The target is a DUF6876 domain-containing protein from an unclassified Microcoleus.

Target sequence: MKTKEELLELLPGFGGSETLYTHRLIQTTLELTEGVMFLVREAECTWLIDAIASYQPDIKKSGNEMLKGFQIWELTRQQECEFLLICKEDSETPPAYSQEIEFSDFPLDEIKLWLCNTTLLLPSEY

Starting antibody Fv, with the heavy and light chains each numbered sequentially: VH: QVQLQESGPGLVKPSQTLSLTCSFSGFSESIDYLLLGWIRQPSGKGLEWLAHILYPYIKNYNPSLKSRLTISKDTSKNQVSLKITSVTAADTAVYFCAHLQLDEEDIEYWGQGTLVTVSS VL: DIQMTQSTSSLSASVGDRVTITCRASQSIGKLLNWYQQKPGKAVKLLIYYADELESGVPSRFSGSGSGTDYTLTISSLQQEDFATYFCQQHTISSRTFGQGTKLEIK

Computed backbone of the complex, before any changes:
């Protein structure tokens, strides 16, 4: 697992993606960019992708057309190994969904991911 | 062939901790990838969702009961457990475990339920 | 927290009747709603998920409709085996809330 400092140094280098990687939880399929795949491998955070995937059936059925096309996912450390994962329509709205993470050794204090349709990407890769 | 079997103490005294276990069999995948949960039904009343778990650290609880509930998953035993602390007569119910749907192609399975009575 | 209300606790009907059971959410829930059937001494059975999708093996006389806050379960021609208690449930991956139930009794 890479350290916080190593990830903060390397993640900004992902400015776009030529390759997409398929990730599936049951019948939900997400496409991961090179930057997201790097994050998953180096921070050992497949659980984060699965948590995001687990919300997609509800979002699809909710009738919220904005969230179906674009979602902001933010993971934030609350204390030591506890995190909060939230889904927002935009930076100014209250969270549409919220998931407590009781324990993770995730090295960063925060990370933001965007889901554009079915493609999960770092904001720098947009 | 999917089977869910609840196991519980039958009788618990007030103020004690109620412990429940659900054993799962007949699933083609590890229970790590299944959304598993607990629902209860007091006698003559409706159904009440208690908690569910997807990953060992990805859990959700009924907010009105959250301070008293702990759900856990033991993959090596194919088991999910629920603990309820400081029980009262209001916790007397039939307790069901379930495999809950994640999407429309998932199939929901419920156990047959186990009665727990809280009494002096 | 989202509350689910089934305003009718008991409903009497005859075999062959068209029956409608209603459920109201305290706020909009989209179509994140299930319907369950429970007979005395029997397991709880999922009938309808996502408000209007029929679970495998459930007879086509059952149907669901609604959106926002108001939902209905309809049995187009009531059969003897349909006398049971029916529960609605709002769900998200993060929480679930049941209605109080509507007992369907033979007239």
């Amino acid at each position: 697992m890479k350290t916080k400092e190593e990830l903060l140094e390397l993640l900004p280098g992902f400015g776009g993606s030529e390759t997409l990687y398929t990730h599936r939880l049951i019948q939900t399929t997400l496409e991961l960019t090179e930057g997201v795949m790097f994050l998953v491998r180096e921070a050992e955070c497949t659980w984060l992708i699965d948590a995001i995937a687990s919300y997609q059936p509800d979002i699809k059925k909710s009738g919220n057309e904005m969230l179906k096309g674009f979602q902001i996912w933010e993971l934030t450390r609350q204390q030591e190994c506890e995190f909060l994962l939230i889904c927002k329509e935009d930076s100014e709205t209250p969270p549409a969904y919220s998931q407590e993470i009781e324990f993770s050794d995730f090295p960063l204090d925060e990370i933001k991911l965007w889901l554009c349709n079915t493609t999960l990407l770092l904001p720098s890769e947009y | 062939q999917v089977q869910l079997q609840e196991s519980g103490p039958g009788l618990v005294k007030p103020s004690q901790t109620l412990s429940l276990t659900c054993s799962f069999s007949g699933f083609s995948e590890s229970i790590d990838y299944l959304l598993l949960g607990w629902i209860r039904q007091p006698s003559g009343k409706g159904l009440e969702w208690l908690a569910h778990i997807l990953y060992p650290y990805i859990k959700n609880y009924n907010p009105s009961l959250k301070s008293r509930l702990t759900i856990s998953k033991d993959t090596s035993k194919n088991q999910v457990s629920l603990k309820i602390t400081s029980v009262t007569a209001a916790d007397t119910a039939v307790y069901f475990c379930a495999h809950l749907q994640l999407d429309e192609e998932d199939i929901e399975y419920w156990g047959q339920g186990t009665l727990v009575t809280v009494s002096s | 927290d989202i509350q689910m209300t089934q305003s009718t606790s008991s409903l009497s009907a005859s075999v062959g009747d068209r029956v409608t059971i209603t459920c109201r959410a305290s706020q909009s829930i989209g179509k994140l709603l299930n319907w369950y059937q429970q007979k005395p001494g029997k397991a709880v059975k999922l009938l309808i998920y996502y408000a209007d999708e029929l679970e495998s093996g459930v007879p086509s006389r059952f149907s669901g409709s609604g959106s926002g806050t108001d939902y209905t379960l309809t049995i187009s021609s009531l059969q003897q085996e349909d006398f049971a208690t029916y529960f609605c449930q709002q769900h998200t991956i993060s929480s679930r809330t049941f209605g109080q139930g509507t007992k369907l009794e033979i007239k």

All structures and effects on binding described here are computed predictions, not measurements.

Round 1 pairs heavy I58L with light I93F, and together the swaps boost predicted affinity for the target. In CDR-H2, heavy L58 still rests on target A51 but gives up the isoleucine's contact with target Q99. In CDR-L3, light F93 lies against target S54 and Y55 and makes a backbone hydrogen bond to target D58, just as I93 does. Nearby, the hydrogen bond to target D50 passes from heavy Y55 to heavy Y57. An aromatic ring may cover the helix surface better than a branched chain, but neither swap is tested alone, so neither can take the credit. Both enter the working design, the best so far and the base for the next round.

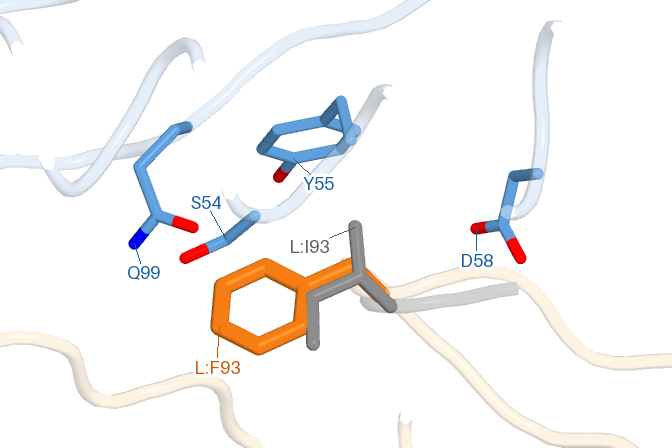
Light I93F, with the old side chain in gray, the new one in orange, and target S54, Y55, D58 and Q99 in blue. Each close-up shows one of several predicted models, with close polar atoms joined by dashes; the text goes by what most predictions agree on, which may be fewer bonds.

Round 2 tries light E53D in CDR-L2, and with it the binder likely ranks alongside the working design. Aspartate is one carbon shorter than glutamate, yet it forms the same salt bridge to target K61, while light Y50 adds a hydrogen bond to target D58. The long, flexible lysine can presumably meet either acid. The working design keeps light E53.

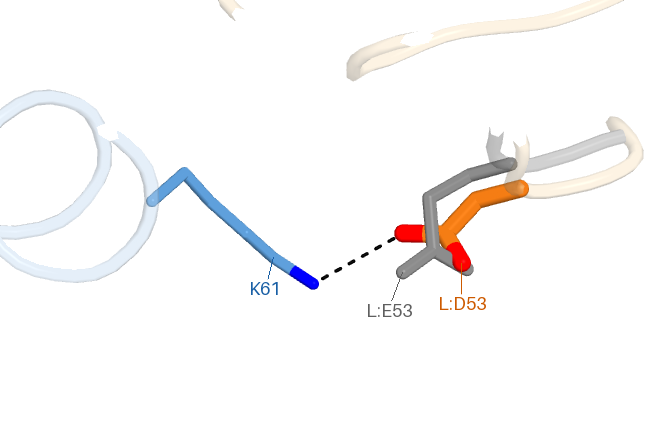
Light E53D beside target K61.

Round 3 makes light Y50W, also in CDR-L2, and predicted binding resembles that of the working design. The tyrosine leans on target K61, and the larger tryptophan reaches target P57 as well. Meanwhile, heavy E104 loses its salt bridge to target K61. The gain and loss may cancel, or both may be minor. The swap is not kept.

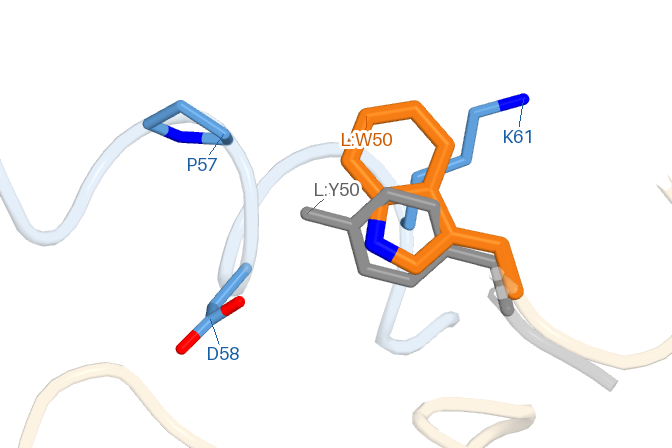
Light Y50W with target P57, D58 and K61.

In round 4, the heavy Y57N variant is predicted to bind the target worse. This CDR-H2 tyrosine sits against target W47 and hydrogen bonds to target D50, whereas asparagine only grazes target W47, I101 and F103. It is probably too short to fill this largely hydrophobic patch, and a new salt bridge from heavy E104 to target K60 does not make up the difference. Heavy Y57 stays.

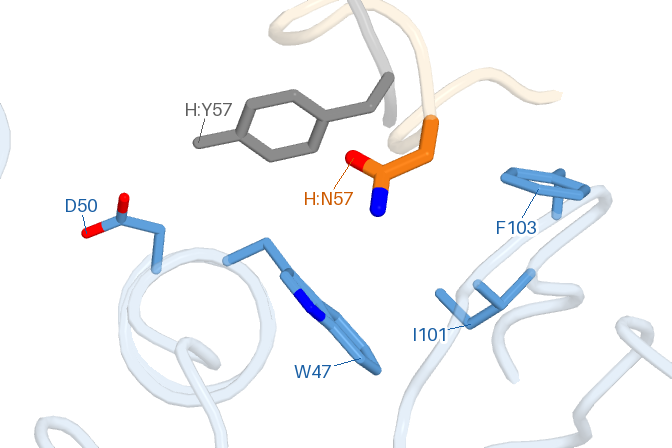
Heavy Y57N among target W47, D50, I101 and F103.

Round 5 tests heavy E104D in CDR-H3, and its computed effect on binding is neutral. Both acids form a salt bridge to target K61. As at light 53, the lysine seems indifferent to the exact length of its partner. The working design is unchanged.

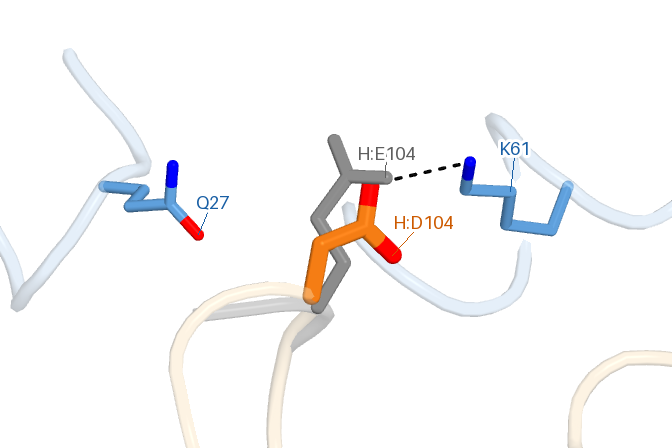
Heavy E104D with target Q27 and K61.

In round 6, the heavy I107E swap in CDR-H3 raises predicted affinity. Neither the isoleucine nor the glutamate holds a lasting contact with the target. The one new interaction lies on the other chain, a hydrogen bond between the backbones of light K31 and target K61. The added charge might influence loop shape or attract the target's lysines from a distance, but the contacts at this position do not explain the gain. Heavy E107 is carried forward.

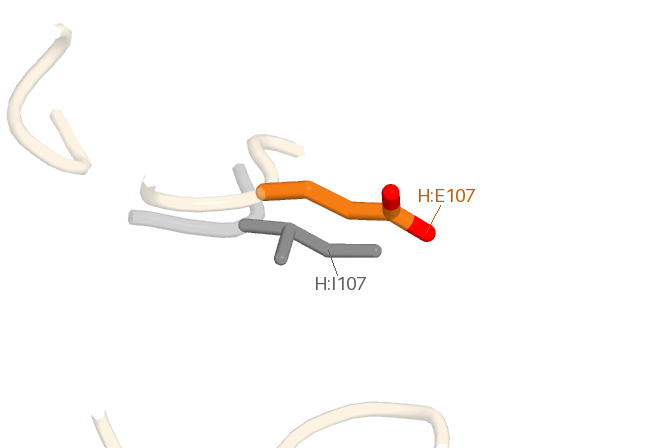
Heavy I107E, with no target residue near enough to be drawn.

Round 7 combines heavy Y55W with light S94T, and the binder likely ranks below the working design. Heavy Y55, in CDR-H2, lies against target L25 and D50, but tryptophan finds no stable contact there. In CDR-L3, light S94 only brushes target Y55 and S98, and threonine settles onto target Y55. A poor fit of the bulky indole is a plausible cause, although the threonine may share the blame. Both swaps are dropped.

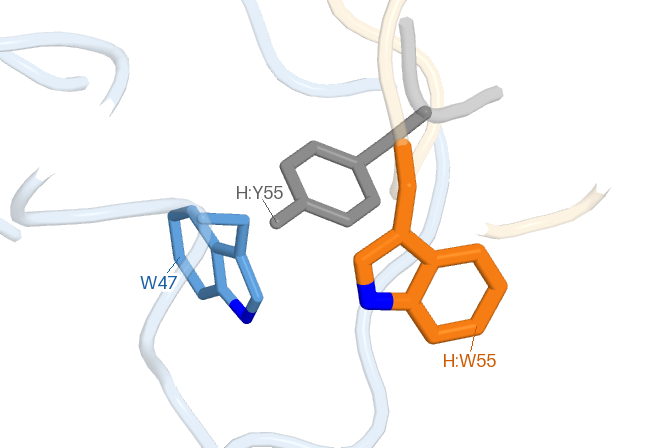
Heavy Y55W near target W47, with the old binder laid onto the new pose.

Round 8 tries heavy Y57Q, and modelled binding surpasses that of the working design. At this stage the tyrosine contacts only target W47. Glutamine keeps that contact and extends to target I101 and S104. Its neighbor, heavy Y55, leaves target L25, moves against target W47 and regains the hydrogen bond to target D50.

Compare this with round 4. Glutamine and asparagine carry the same amide, so their opposite outcomes suggest that reach matters. One more carbon may let glutamine span the patch, while its flexibility may allow a better fit than the rigid tyrosine ring. Heavy Q57 joins the working design.

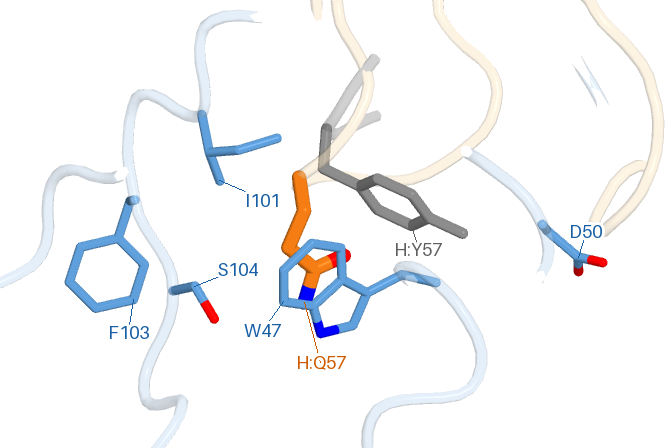
Heavy Y57Q among target W47, D50, I101, F103 and S104.

In round 9, the light F93M variant is expected to bind the target about as well as the working design. Methionine preserves the packing against target S54 and Y55 and the backbone hydrogen bond to target D58, and light S94 gains a hydrogen bond to target Y55. A sizeable nonpolar side chain therefore seems sufficient here, with or without a ring. Light F93 stays.

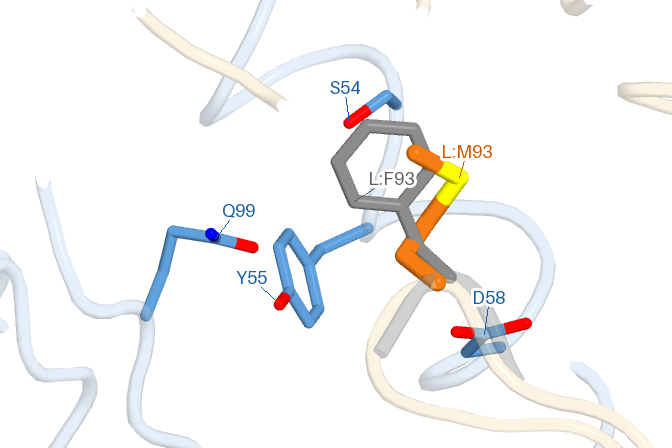
Light F93M with target S54, Y55, D58 and Q99.

Round 10 joins heavy Y55N to light E53D, and the predicted effect on binding is negligible. Asparagine merely skims target W47 and D50, giving up the tyrosine's packing and hydrogen bond, while light D53 retains the salt bridge to target K61. The light chain also trades contacts: its Y50 engages target P57 and D58, its K31 and L32 release target K61, and its T92 releases target D58.

Since light E53D alone is neutral in round 2, heavy Y55 appears more replaceable than its contacts suggest. Lost tyrosine contacts alone are thus unlikely to explain round 7. Neither swap is adopted.

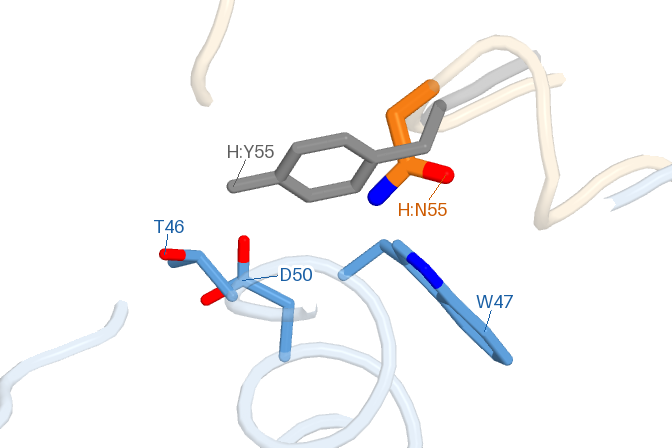
Heavy Y55N with target T46, W47 and D50.

In round 11, light G30D/T92S compromises predicted affinity. In CDR-L1, light G30 has only glancing contact with target K61 and S62, and aspartate presses against target S62. In CDR-L3, serine lacks the methyl group of light T92 and loses most of its contact with target D58. Target K61 also loses its backbone hydrogen bond with light K31 and its packing with light L32.

Replacing glycine may restrict the loop's shape, or the missing methyl may matter. Similar losses are tolerated in round 10, perhaps because light Y50 compensates there, so the cause remains uncertain. The pair is set aside.

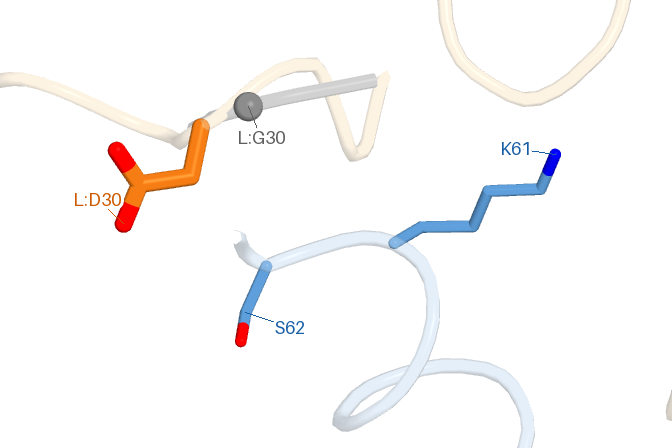
Light G30D beside target K61 and S62.

Round 12 takes heavy Q57Y together with light F93Y, and the binder likely ranks far below the working design. The restored heavy Y57 touches target W47 and hydrogen bonds to target D50, but lacks glutamine's contacts with target I101 and S104. Light Y93 abandons target S54, Y55 and D58 for target A96, and light T92 also loses target D58.

Undoing round 8 probably accounts for part of the drop. The added hydroxyl at light 93 may also be unwelcome in a site that accepts isoleucine, phenylalanine and methionine, although this round cannot separate the two effects. Neither swap is kept.

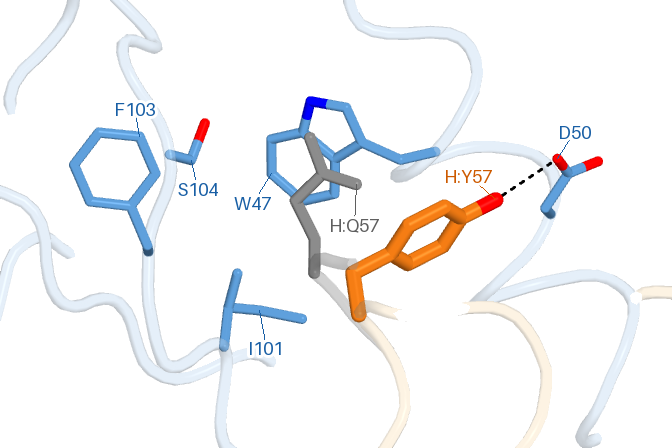
Heavy Q57Y among target W47, D50, I101, F103 and S104.

Round 13 combines heavy Q57I with light S94F, and predicted binding trails that of the working design by a wide margin. Isoleucine touches target W47, I101 and S104, as glutamine does. Light F94 lies against target Y55 and D58, where serine makes little contact, and light L32 and Y50 pick up target P57 and Q27, respectively.

The losses are elsewhere. Heavy L58 leaves target Q99, heavy K66 loses its salt bridge to target E100, and heavy D103 leaves target I26. Bulk at light 94 or branching at heavy 57 may shift the whole binder, so that local packing comes at the expense of the wider interface. The working design stands.

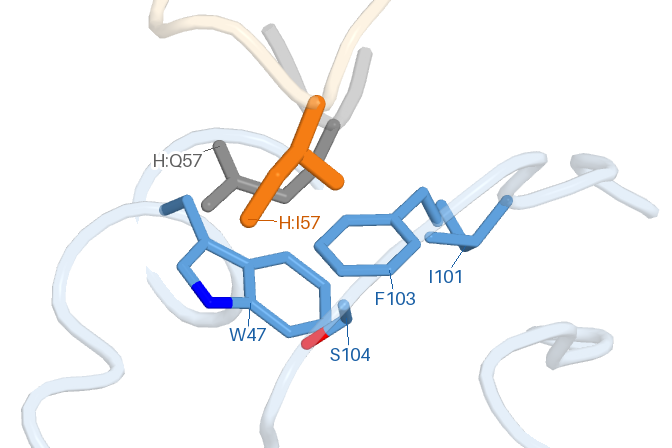
Heavy Q57I with target W47, I101, F103 and S104.

In round 14, the light Y50E variant is modelled to bind the target worse. An acid might seem a natural partner for target K61, on which the tyrosine rests, but the glutamate hydrogen bonds to target Q27 instead. Heavy E105 loses its contact with target Q27, and light K31 loses its backbone bond to target K61. Given that tryptophan is tolerated in round 3, this position probably needs a broad ring to lie along the lysine's hydrocarbon stem. Light Y50 is retained.

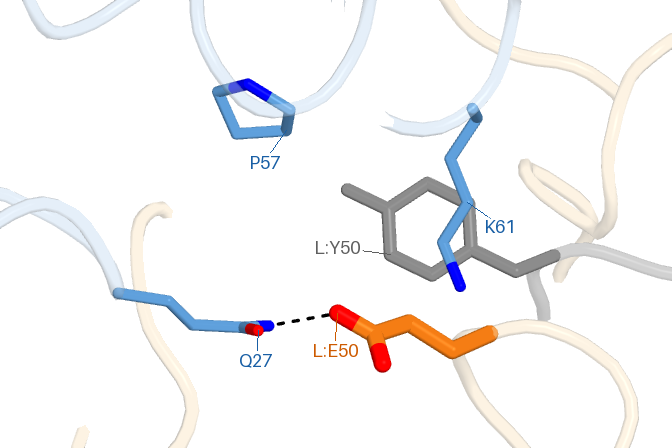
Light Y50E with target Q27, P57 and K61.

The best design overall is the one from round 8, carrying heavy Y57Q/I58L/I107E and light I93F. It is predicted to bind far better than the starting Fv, and its interface is modelled with confidence.

Final sequence: VH: QVQLQESGPGLVKPSQTLSLTCSFSGFSESIDYLLLGWIRQPSGKGLEWLAHILYPQLKNYNPSLKSRLTISKDTSKNQVSLKITSVTAADTAVYFCAHLQLDEEDEEYWGQGTLVTVSS VL: DIQMTQSTSSLSASVGDRVTITCRASQSIGKLLNWYQQKPGKAVKLLIYYADELESGVPSRFSGSGSGTDYTLTISSLQQEDFATYFCQQHTFSSRTFGQGTKLEIK

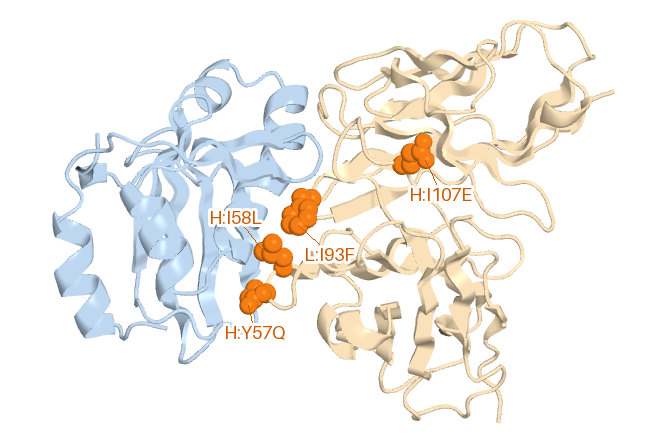
The whole final complex, with the target in pale blue, the binder in pale orange, and the side chains that differ from the start as orange spheres.

On the heavy chain, the predictions favor glutamine at position 57, long and flexible enough to span target W47, I101 and S104. They also favor glutamate at heavy 107, for reasons the contacts leave open. Heavy L58 covers target A51 and Q99, though its benefit is seen only together with light F93. Heavy Y55 engages target W47 and D50, but asparagine appears tolerable. Several untested positions also carry the modelled interface: heavy K59 and N60 hydrogen bond to target Q99, heavy K66 pairs with target E100, and heavy L102, D103, E105 and D106 cover target L25 through T28.

On the light chain, the predictions favor a nonpolar phenylalanine or methionine at 93 against target S54 and Y55. Around target K61, they favor an aromatic ring at light 50 and accept either acid at light 53, with light K31, L32 and T92 completing the hold on target D58 and K61.

They disfavor asparagine at heavy 57 and glutamate at light 50. On evidence from pairs only, they also disfavor light G30D/T92S, heavy Y55W with light S94T and, most strongly, heavy Q57Y with light F93Y and heavy Q57I with light S94F. The cautious choice is to keep light 93 nonpolar and light 94 small, and to judge each new contact by what it costs elsewhere.